# Side-chain substitutions in a nanobody against a phage tail assembly chaperone

The target is a phage tail assembly chaperone protein (E, 41 or 14) from Pseudomonadota, or possibly one domain of it: MADEAETTSNPKIRTVPLDTPIIRGETKIESIQLRKPGGGELRGISLVQLGQLQADALHTLIPRISIPPLTKPEAMALEADDLLACGIEIGDFLLQNRRRTAAPEQ

The starting binder is a nanobody, numbered sequentially along its chain: QVQLVESGGGLVQAGGSLRLSCAASGFTGPILLMRWYRQAPGKEREWVAAIVVSLDTTYYADSVKGRFTISRDNAKNTVYLQMNSLKPEDTAVYYCNVLSRIDESTQKMYWGQGTQVTVSA

Here is the predicted structure of the unmutated complex.
């Protein structure tokens, strides 16, 4: 059987392109996905700090929700520009459900 | 279609100031981040500054903190970089970058063509 994967847009999964790829040996991770966190995945993390895009909170959460799963050292090594891009999606998960659209009606 | 139009680069003496502008247009989804990068000859491109649009909060690389200020004009979808106390080490092509959400699940980066900043001793 061929390994075939069908991907569809899923508002509970966000795709973030990385300006600085994560290097794992010979593999480059040039984008990551972030899942909407469950309540257990938020354990021990200040929701206020996540909404304010604080690095410590983001470094703790990203390993729990990233696809592929990042290690804590990999999350801490994200350049500031990439960390902010991740933080925006995390903040959006905390505030709104998946049906919200940002594009205005014309 | 998406366009990023940069301006404001030039030649300036050390200690001087320049103000860069980047006008963004043609976006169909929300703009999430407006950023500046720079690339000096023979070096890798480096991030300089960012503004988070929804929070209106600003972030800076350590090398420019206290000297550069990023800001934006909501009415014009324009981001600025005020560069004060310029040093020869700031000589680089400066690139505008915009991160936008193109659908409910996907971010995409857009790059300007760059504007040259040259700081002479």
């Amino acid at each position: 059987m061929a390994d075939e994967a069908e991907t569809t847009s899923n508002p509970k999964i966000r795709t973030v392109p990385l300006d600085t790829p994560i290097i794992r040996g010979e593999t480059k991770i040039e984008s990551i996905q972030l899942r909407k966190p469950g309540g257990g995945e938020l354990r021990g993390i200040s929701l206020v700090q996540l909404g304010q895009l604080q690095a410590d909170a983001l470094h703790t959460l990203i390993p729990r929700i990233s696809i592929p799963p990042l290690t804590k050292p990999e999350a801490m090594a994200l350049e500031a520009d990439d960390l902010l891009a991740c933080g925006i999606e995390i903040g959006d998960f905390l505030l709104q459900n998946r049906r919200r659209t940002a594009a205005p009606e014309q | 279609q998406v366009q990023l139009v940069e301006s404001g680069g030039g030649l300036v003496q050390a200690g001087g100031s320049l103000r860069l502008s980047c006008a963004a247009s043609g976006f169909t989804g929300p703009i999430l981040l407006m950023r500046w990068y720079r690339q000096a000859p023979g070096k890798e491109r480096e991030w300089v500054a960012a503004i988070v649009v929804s929070l209106d909060t600003t972030y800076y690389a350590d090398s420019v903190k206290g000297r550069f200020t990023i800001s934006r004009d909501n009415a014009k979808n324009t981001v600025y970089l005020q560069m004060n106390s310029l040093k020869p080490e700031d000589t680089a092509v400066y690139y505008c970058n915009v991160l936008s959400r193109i659908d409910e699940s996907t971010q995409k980066m857009y790059w300007g063509q760059g504007t040259q900043v040259t700081v002479s001793a």

The site spans two neighbouring surfaces of the target. A strand from Ile13 to Pro17, with its flanking loops, faces the nanobody's CDR3. A helical surface bearing Asp81, Leu84, Ala85, Ile88 and Glu89, with Leu53 nearby, meets all three CDRs and part of the framework.

All structures and binding outcomes here are computed, not measured. Each step mutates the working design, the best nanobody so far, and is compared with it.

## The strand and the hydrophobic patch

The first step puts isoleucine in place of Thr106 in CDR3, and predicted affinity rises. Threonine only grazes the target's Thr15, whereas isoleucine rests against it, and the binder's Gln107 gains contact with target Ala85. Trading a hydroxyl for hydrocarbon probably improves the fit along the strand. Ile106 joins the working design.

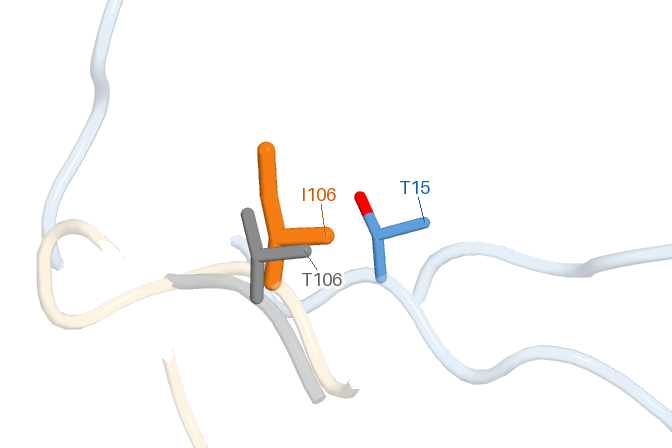
Isoleucine in place of Thr106 beside target Thr15, with the old side chain gray, the new one orange and target residues blue. Only one of the repeated predictions is pictured each time, with dashes for its possible hydrogen bonds; the text goes by what most predictions agree on, which may be fewer bonds.

With valine in place of Ile31 in CDR1 and asparagine in place of Val53 in CDR2, the nanobody is predicted to bind worse. Neither position touches the target consistently, before or after, but the binder's Val52 loses contact with target Leu53. The effect may be indirect, through loop shape, and the pair is dropped.

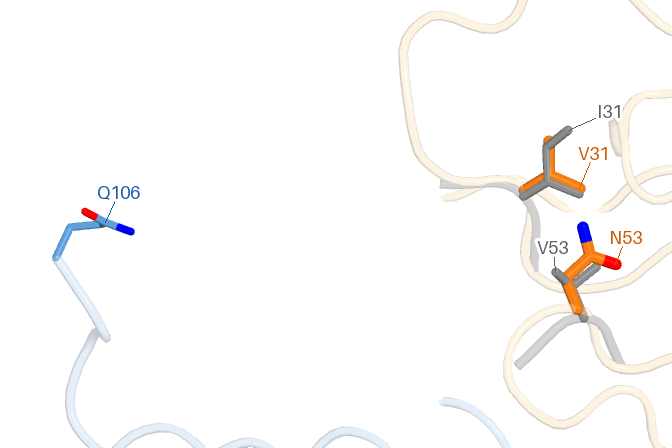
Valine in place of Ile31 and asparagine in place of Val53, with the target's Gln106.

Serine in place of Leu33 in CDR1, together with methionine in place of Val52, is predicted to stabilize the complex. Leu33 lies against target Ala85 and Ile88, while serine just brushes Ile88. Methionine keeps valine's contact with Ile88 and exchanges target Leu53 for Leu84. Its long, flexible side chain may use room freed by serine, although their contributions cannot be separated. Both are carried forward.

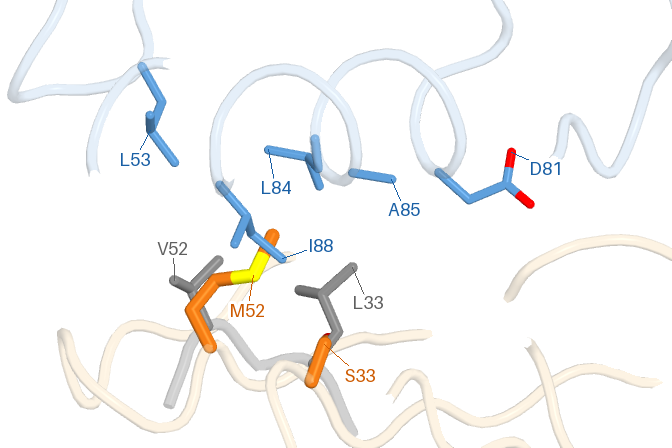
Serine in place of Leu33 and methionine in place of Val52, with target Leu53, Leu84, Ala85 and Ile88.

## CDR3 between strand and helix

Serine in place of Gln107 is predicted to be severely damaging. Glutamine pairs its backbone with target Thr15, lies against Val16, Pro17, Ala85 and Glu89, and hydrogen-bonds to Glu89 and the Ala85 backbone. The variant has no reliable binding pose, plausibly because serine is too short to bridge strand and helix. Gln107 stays.

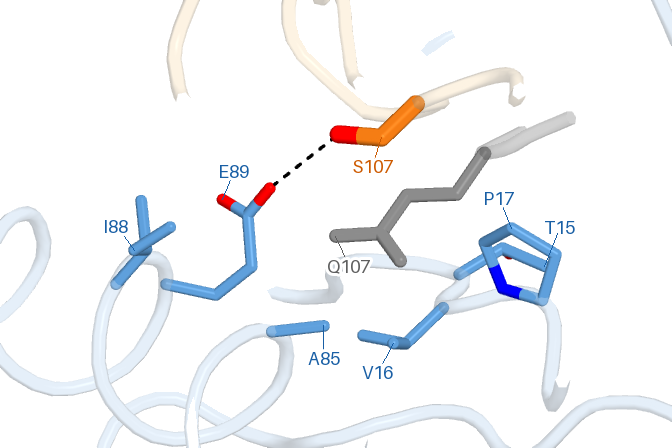
Serine in place of Gln107, with target Thr15, Val16, Pro17, Ala85 and Glu89.

When the next step puts glutamate in place of Ser105, predicted affinity falls sharply. The backbone hydrogen bond to target Thr15 survives, but serine's contact with target Pro11 disappears. A long, charged side chain may fit this spot poorly, and serine is retained.

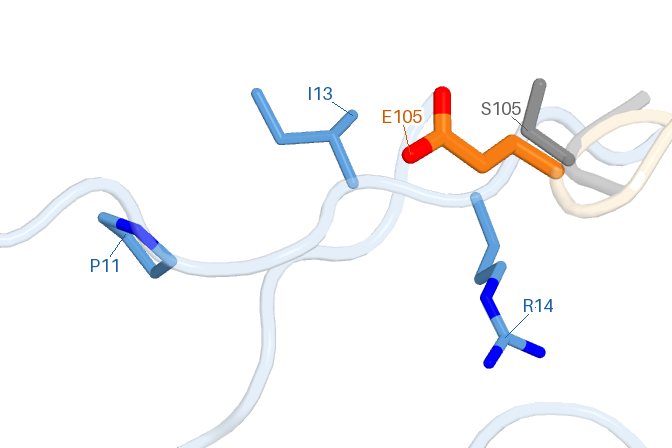
Glutamate in place of Ser105, with target Pro11, Ile13 and Arg14.

## CDR1 and CDR2 around the target's Ile88

Alanine in place of Leu32 in CDR1 is predicted to destabilize the complex greatly. Leucine sits against target Ile88, and without it the nanobody cannot be placed with any certainty. A methyl group presumably covers too little of this hydrophobic surface, so the working design keeps leucine.

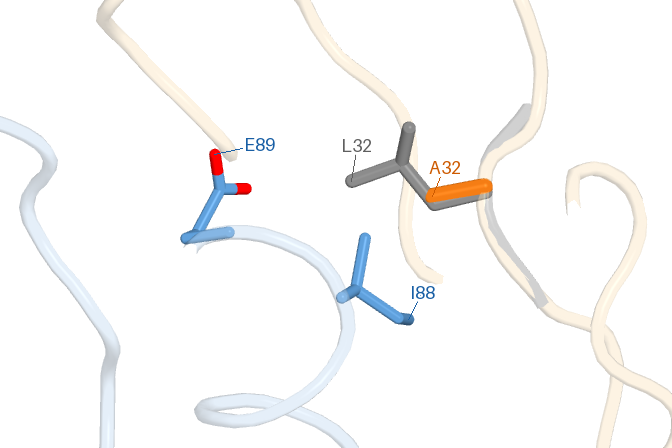
Alanine in place of Leu32, overlaid on the earlier pose, with target Ile88 and Glu89.

Glycine in place of Ser33, combined with tryptophan in place of Leu55 in CDR2, is predicted to be tolerated, with essentially no change. Glycine gives up serine's marginal contact with target Ile88. Tryptophan preserves leucine's contact with target Leu53, reaches Ile88 and Gly91, and hydrogen-bonds to the Gly51 backbone. The broader footprint brings no net gain in this pairing, which is not adopted.

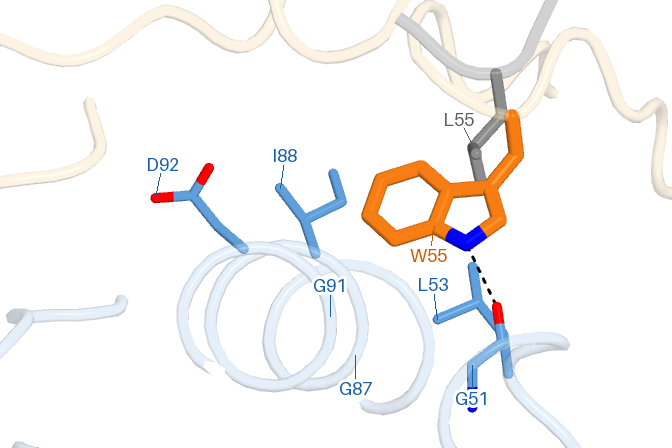
Tryptophan in place of Leu55, with target Gly51, Leu53, Ile88 and Gly91.

## The CDR3 loop along the strand

A variant with proline in place of Arg101 and lysine in place of Ser105 is predicted to bind far worse. Arginine forms a salt bridge with target Glu89, despite lying near the like-charged target Arg14. Proline cannot supply that charge and constrains the backbone, while lysine adds bulk near target Pro11. No dependable pose emerges. Either mutation could be responsible, and neither is kept.

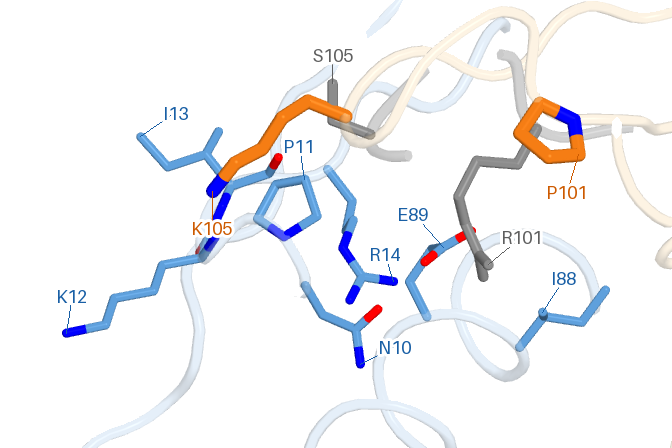
Proline in place of Arg101 and lysine in place of Ser105, overlaid on the earlier pose, with target Pro11, Arg14 and Glu89.

Valine in place of Ile106 leaves predicted affinity about level. Both side chains rest on target Thr15, suggesting that a branched, nonpolar residue suffices and isoleucine's extra carbon matters little. Ile106 remains in the working design.

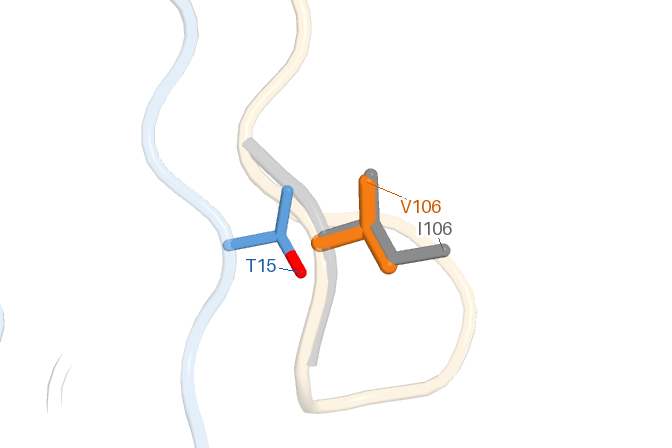
Valine in place of Ile106, with target Thr15.

## The flanks of the site

Arginine in place of Leu55 and aspartate in place of Glu104 in CDR3 are together predicted to be very damaging. Arginine hydrogen-bonds to the backbone of target Gly51 but loses the hydrophobic contact with Leu53. The shorter aspartate leaves target Pro11 and only skims Arg14. The nanobody shifts, and its Gln107 no longer rests on target Ala85. With both flanks altered, the cause is ambiguous, and the pair is discarded.

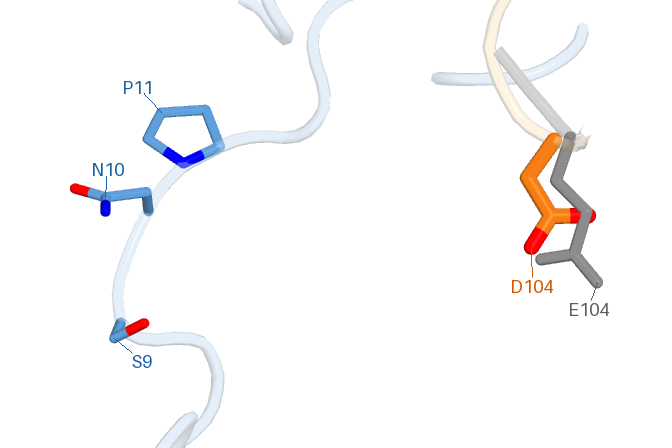
Aspartate in place of Glu104, with target Ser9, Asn10 and Pro11.

Predicted affinity falls steeply with isoleucine in place of Leu32 and alanine in place of Leu55. These leucines meet target Ile88 and Leu53 respectively, and the variant's position on the target is uncertain. Isoleucine branches closer to the backbone and alanine has little reach, so either could loosen the hydrophobic fit. Both leucines stay.

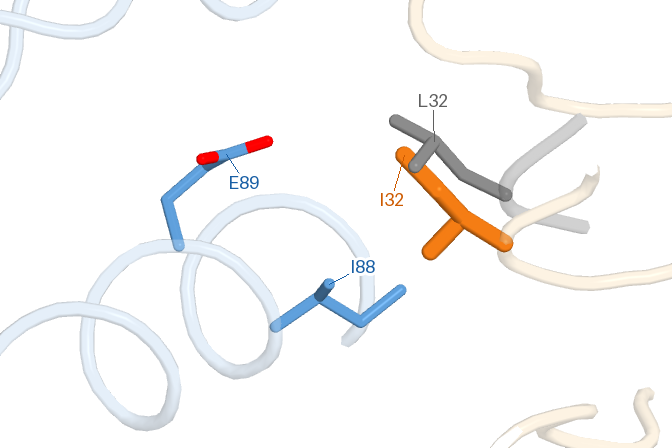
Isoleucine in place of Leu32, with target Ile88 and Glu89.

## Around the target's Glu89

Another step puts valine in place of Leu55 and histidine in place of Arg101, which is predicted to destabilize the complex severely. No trustworthy pose is found. Valine may fall short of target Leu53, and histidine, shorter than arginine and mostly neutral, is an unlikely salt-bridge partner for target Glu89. The working design is unchanged.

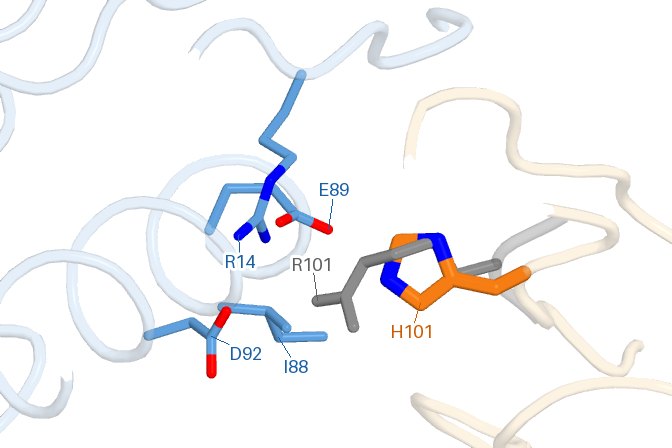
Histidine in place of Arg101, overlaid on the earlier pose, with target Arg14, Glu89 and Asp92.

With isoleucine in place of Arg101 as its only mutation, the nanobody is predicted to bind much worse. Again it has no well-defined pose, and here the loss belongs to this position alone. Pairing with target Glu89 appears to outweigh any repulsion from target Arg14, a reading consistent with the proline and histidine variants. Arginine is retained.

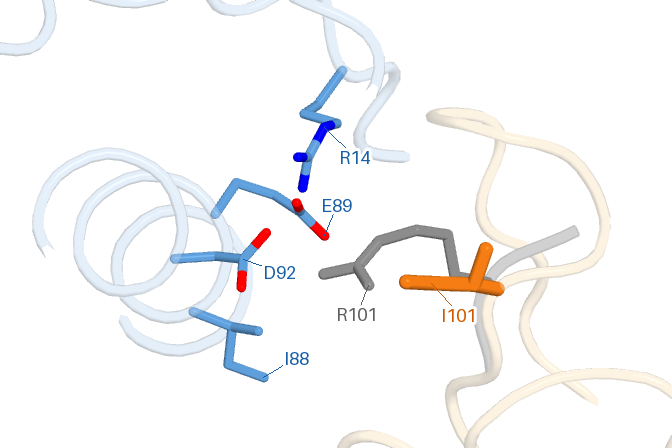
Isoleucine in place of Arg101, overlaid on the earlier pose, with target Arg14, Ile88 and Glu89.

## The helical face and the loop at Pro11

Glutamate in place of Leu32, with asparagine in place of Glu104, makes predicted affinity fall heavily. The new residues still touch target Ile88 and Pro11 respectively, but the binder's Ile106 loses target Thr15 and its Gln107 loses contact with Ala85. A carboxylate against hydrophobic Ile88 is probably costly, though asparagine may also unsettle CDR3. Neither mutation is carried forward.

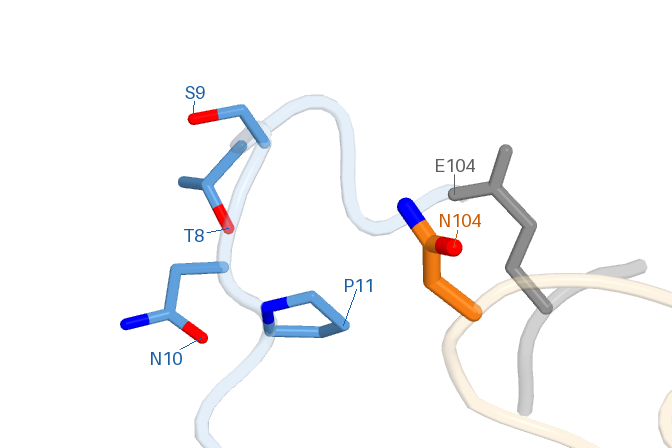
Asparagine in place of Glu104, with target Ser9, Asn10 and Pro11.

Leucine in place of Tyr59 in CDR2 is predicted to be highly damaging. Tyrosine lies against target Leu84, and the variant yields no reliable pose. Since leucine is also hydrophobic, the ring's reach or flat shape probably matters. Tyr59 stays.

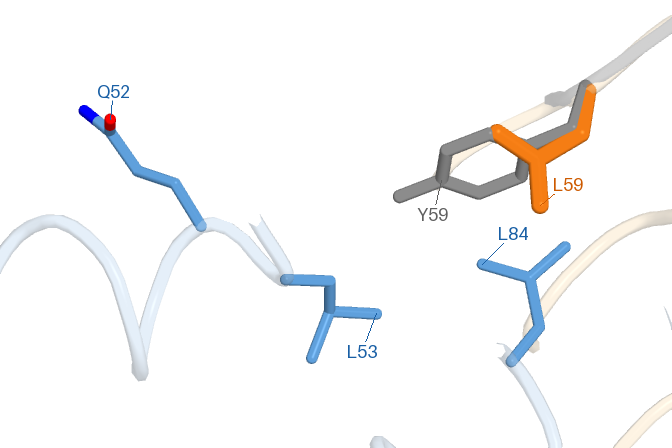
Leucine in place of Tyr59, overlaid on the earlier pose, with target Gln52, Leu53 and Leu84.

Phenylalanine in place of Arg35 in CDR1, alongside glycine in place of Ser105, is predicted to destabilize the complex greatly. Arginine makes only glancing contact with target Asp81 and Ala85, but its charge may complement the aspartate. Glycine removes the side chain beside target Pro11 and could loosen the backbone that pairs with Thr15. The pose is too uncertain to distinguish these explanations, and both mutations are dropped.

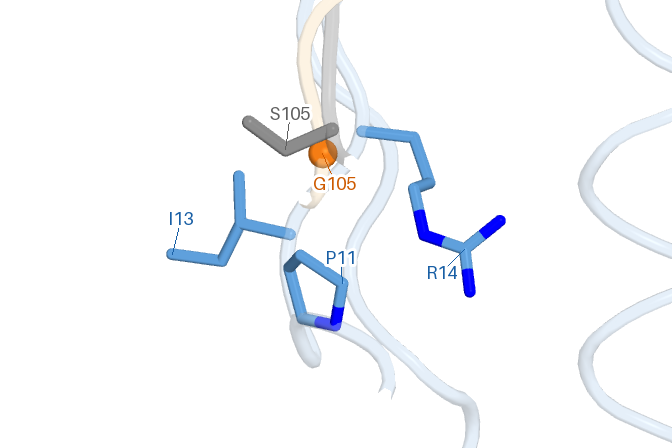
Glycine in place of Ser105, overlaid on the earlier pose, with target Pro11, Ile13 and Arg14.

## What the target asks of a binder

The best design carries Ser33, Met52 and Ile106 and is predicted, with a confidently modelled interface, to bind better than the starting nanobody: QVQLVESGGGLVQAGGSLRLSCAASGFTGPILSMRWYRQAPGKEREWVAAIMVSLDTTYYADSVKGRFTISRDNAKNTVYLQMNSLKPEDTAVYYCNVLSRIDESIQKMYWGQGTQVTVSA

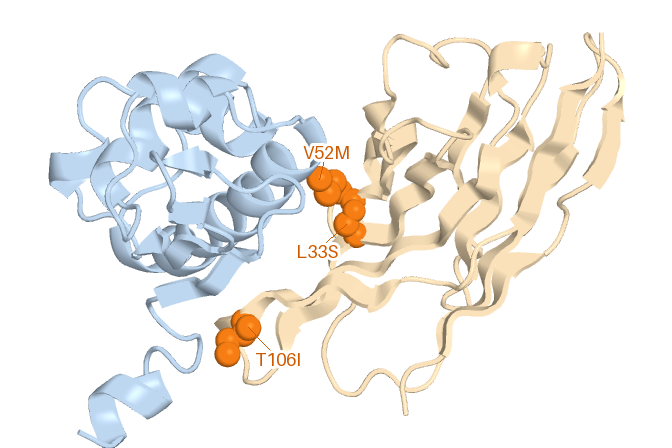
The final complex, with the target pale blue, the binder pale orange and the side chains that differ from the start as orange spheres.

Along the target's strand, the predictions favor serine at binder position 105, isoleucine or valine at 106, and glutamine at 107 to span strand and helix. They also favor arginine at 101, opposite target Glu89.

On the target's hydrophobic patch, they favor binder Leu32 against Ile88, Tyr59 against Leu84, and Met52, paired with Ser33, against both. Position 55 appears to suit a large hydrophobic residue over target Leu53, and 104 a glutamate beside target Pro11, although both were varied only in pairs. The binder's Tyr37 and Trp47 near target Asp81, Arg45 at Asp19, Leu99 at Ala85 and Met109 at Pro17 complete the interface but remain untested.

The predictions argue against shortening binder residues 32 or 107, exchanging the ring at 59 for leucine, removing the charge at 101, or placing a long, charged side chain at 105.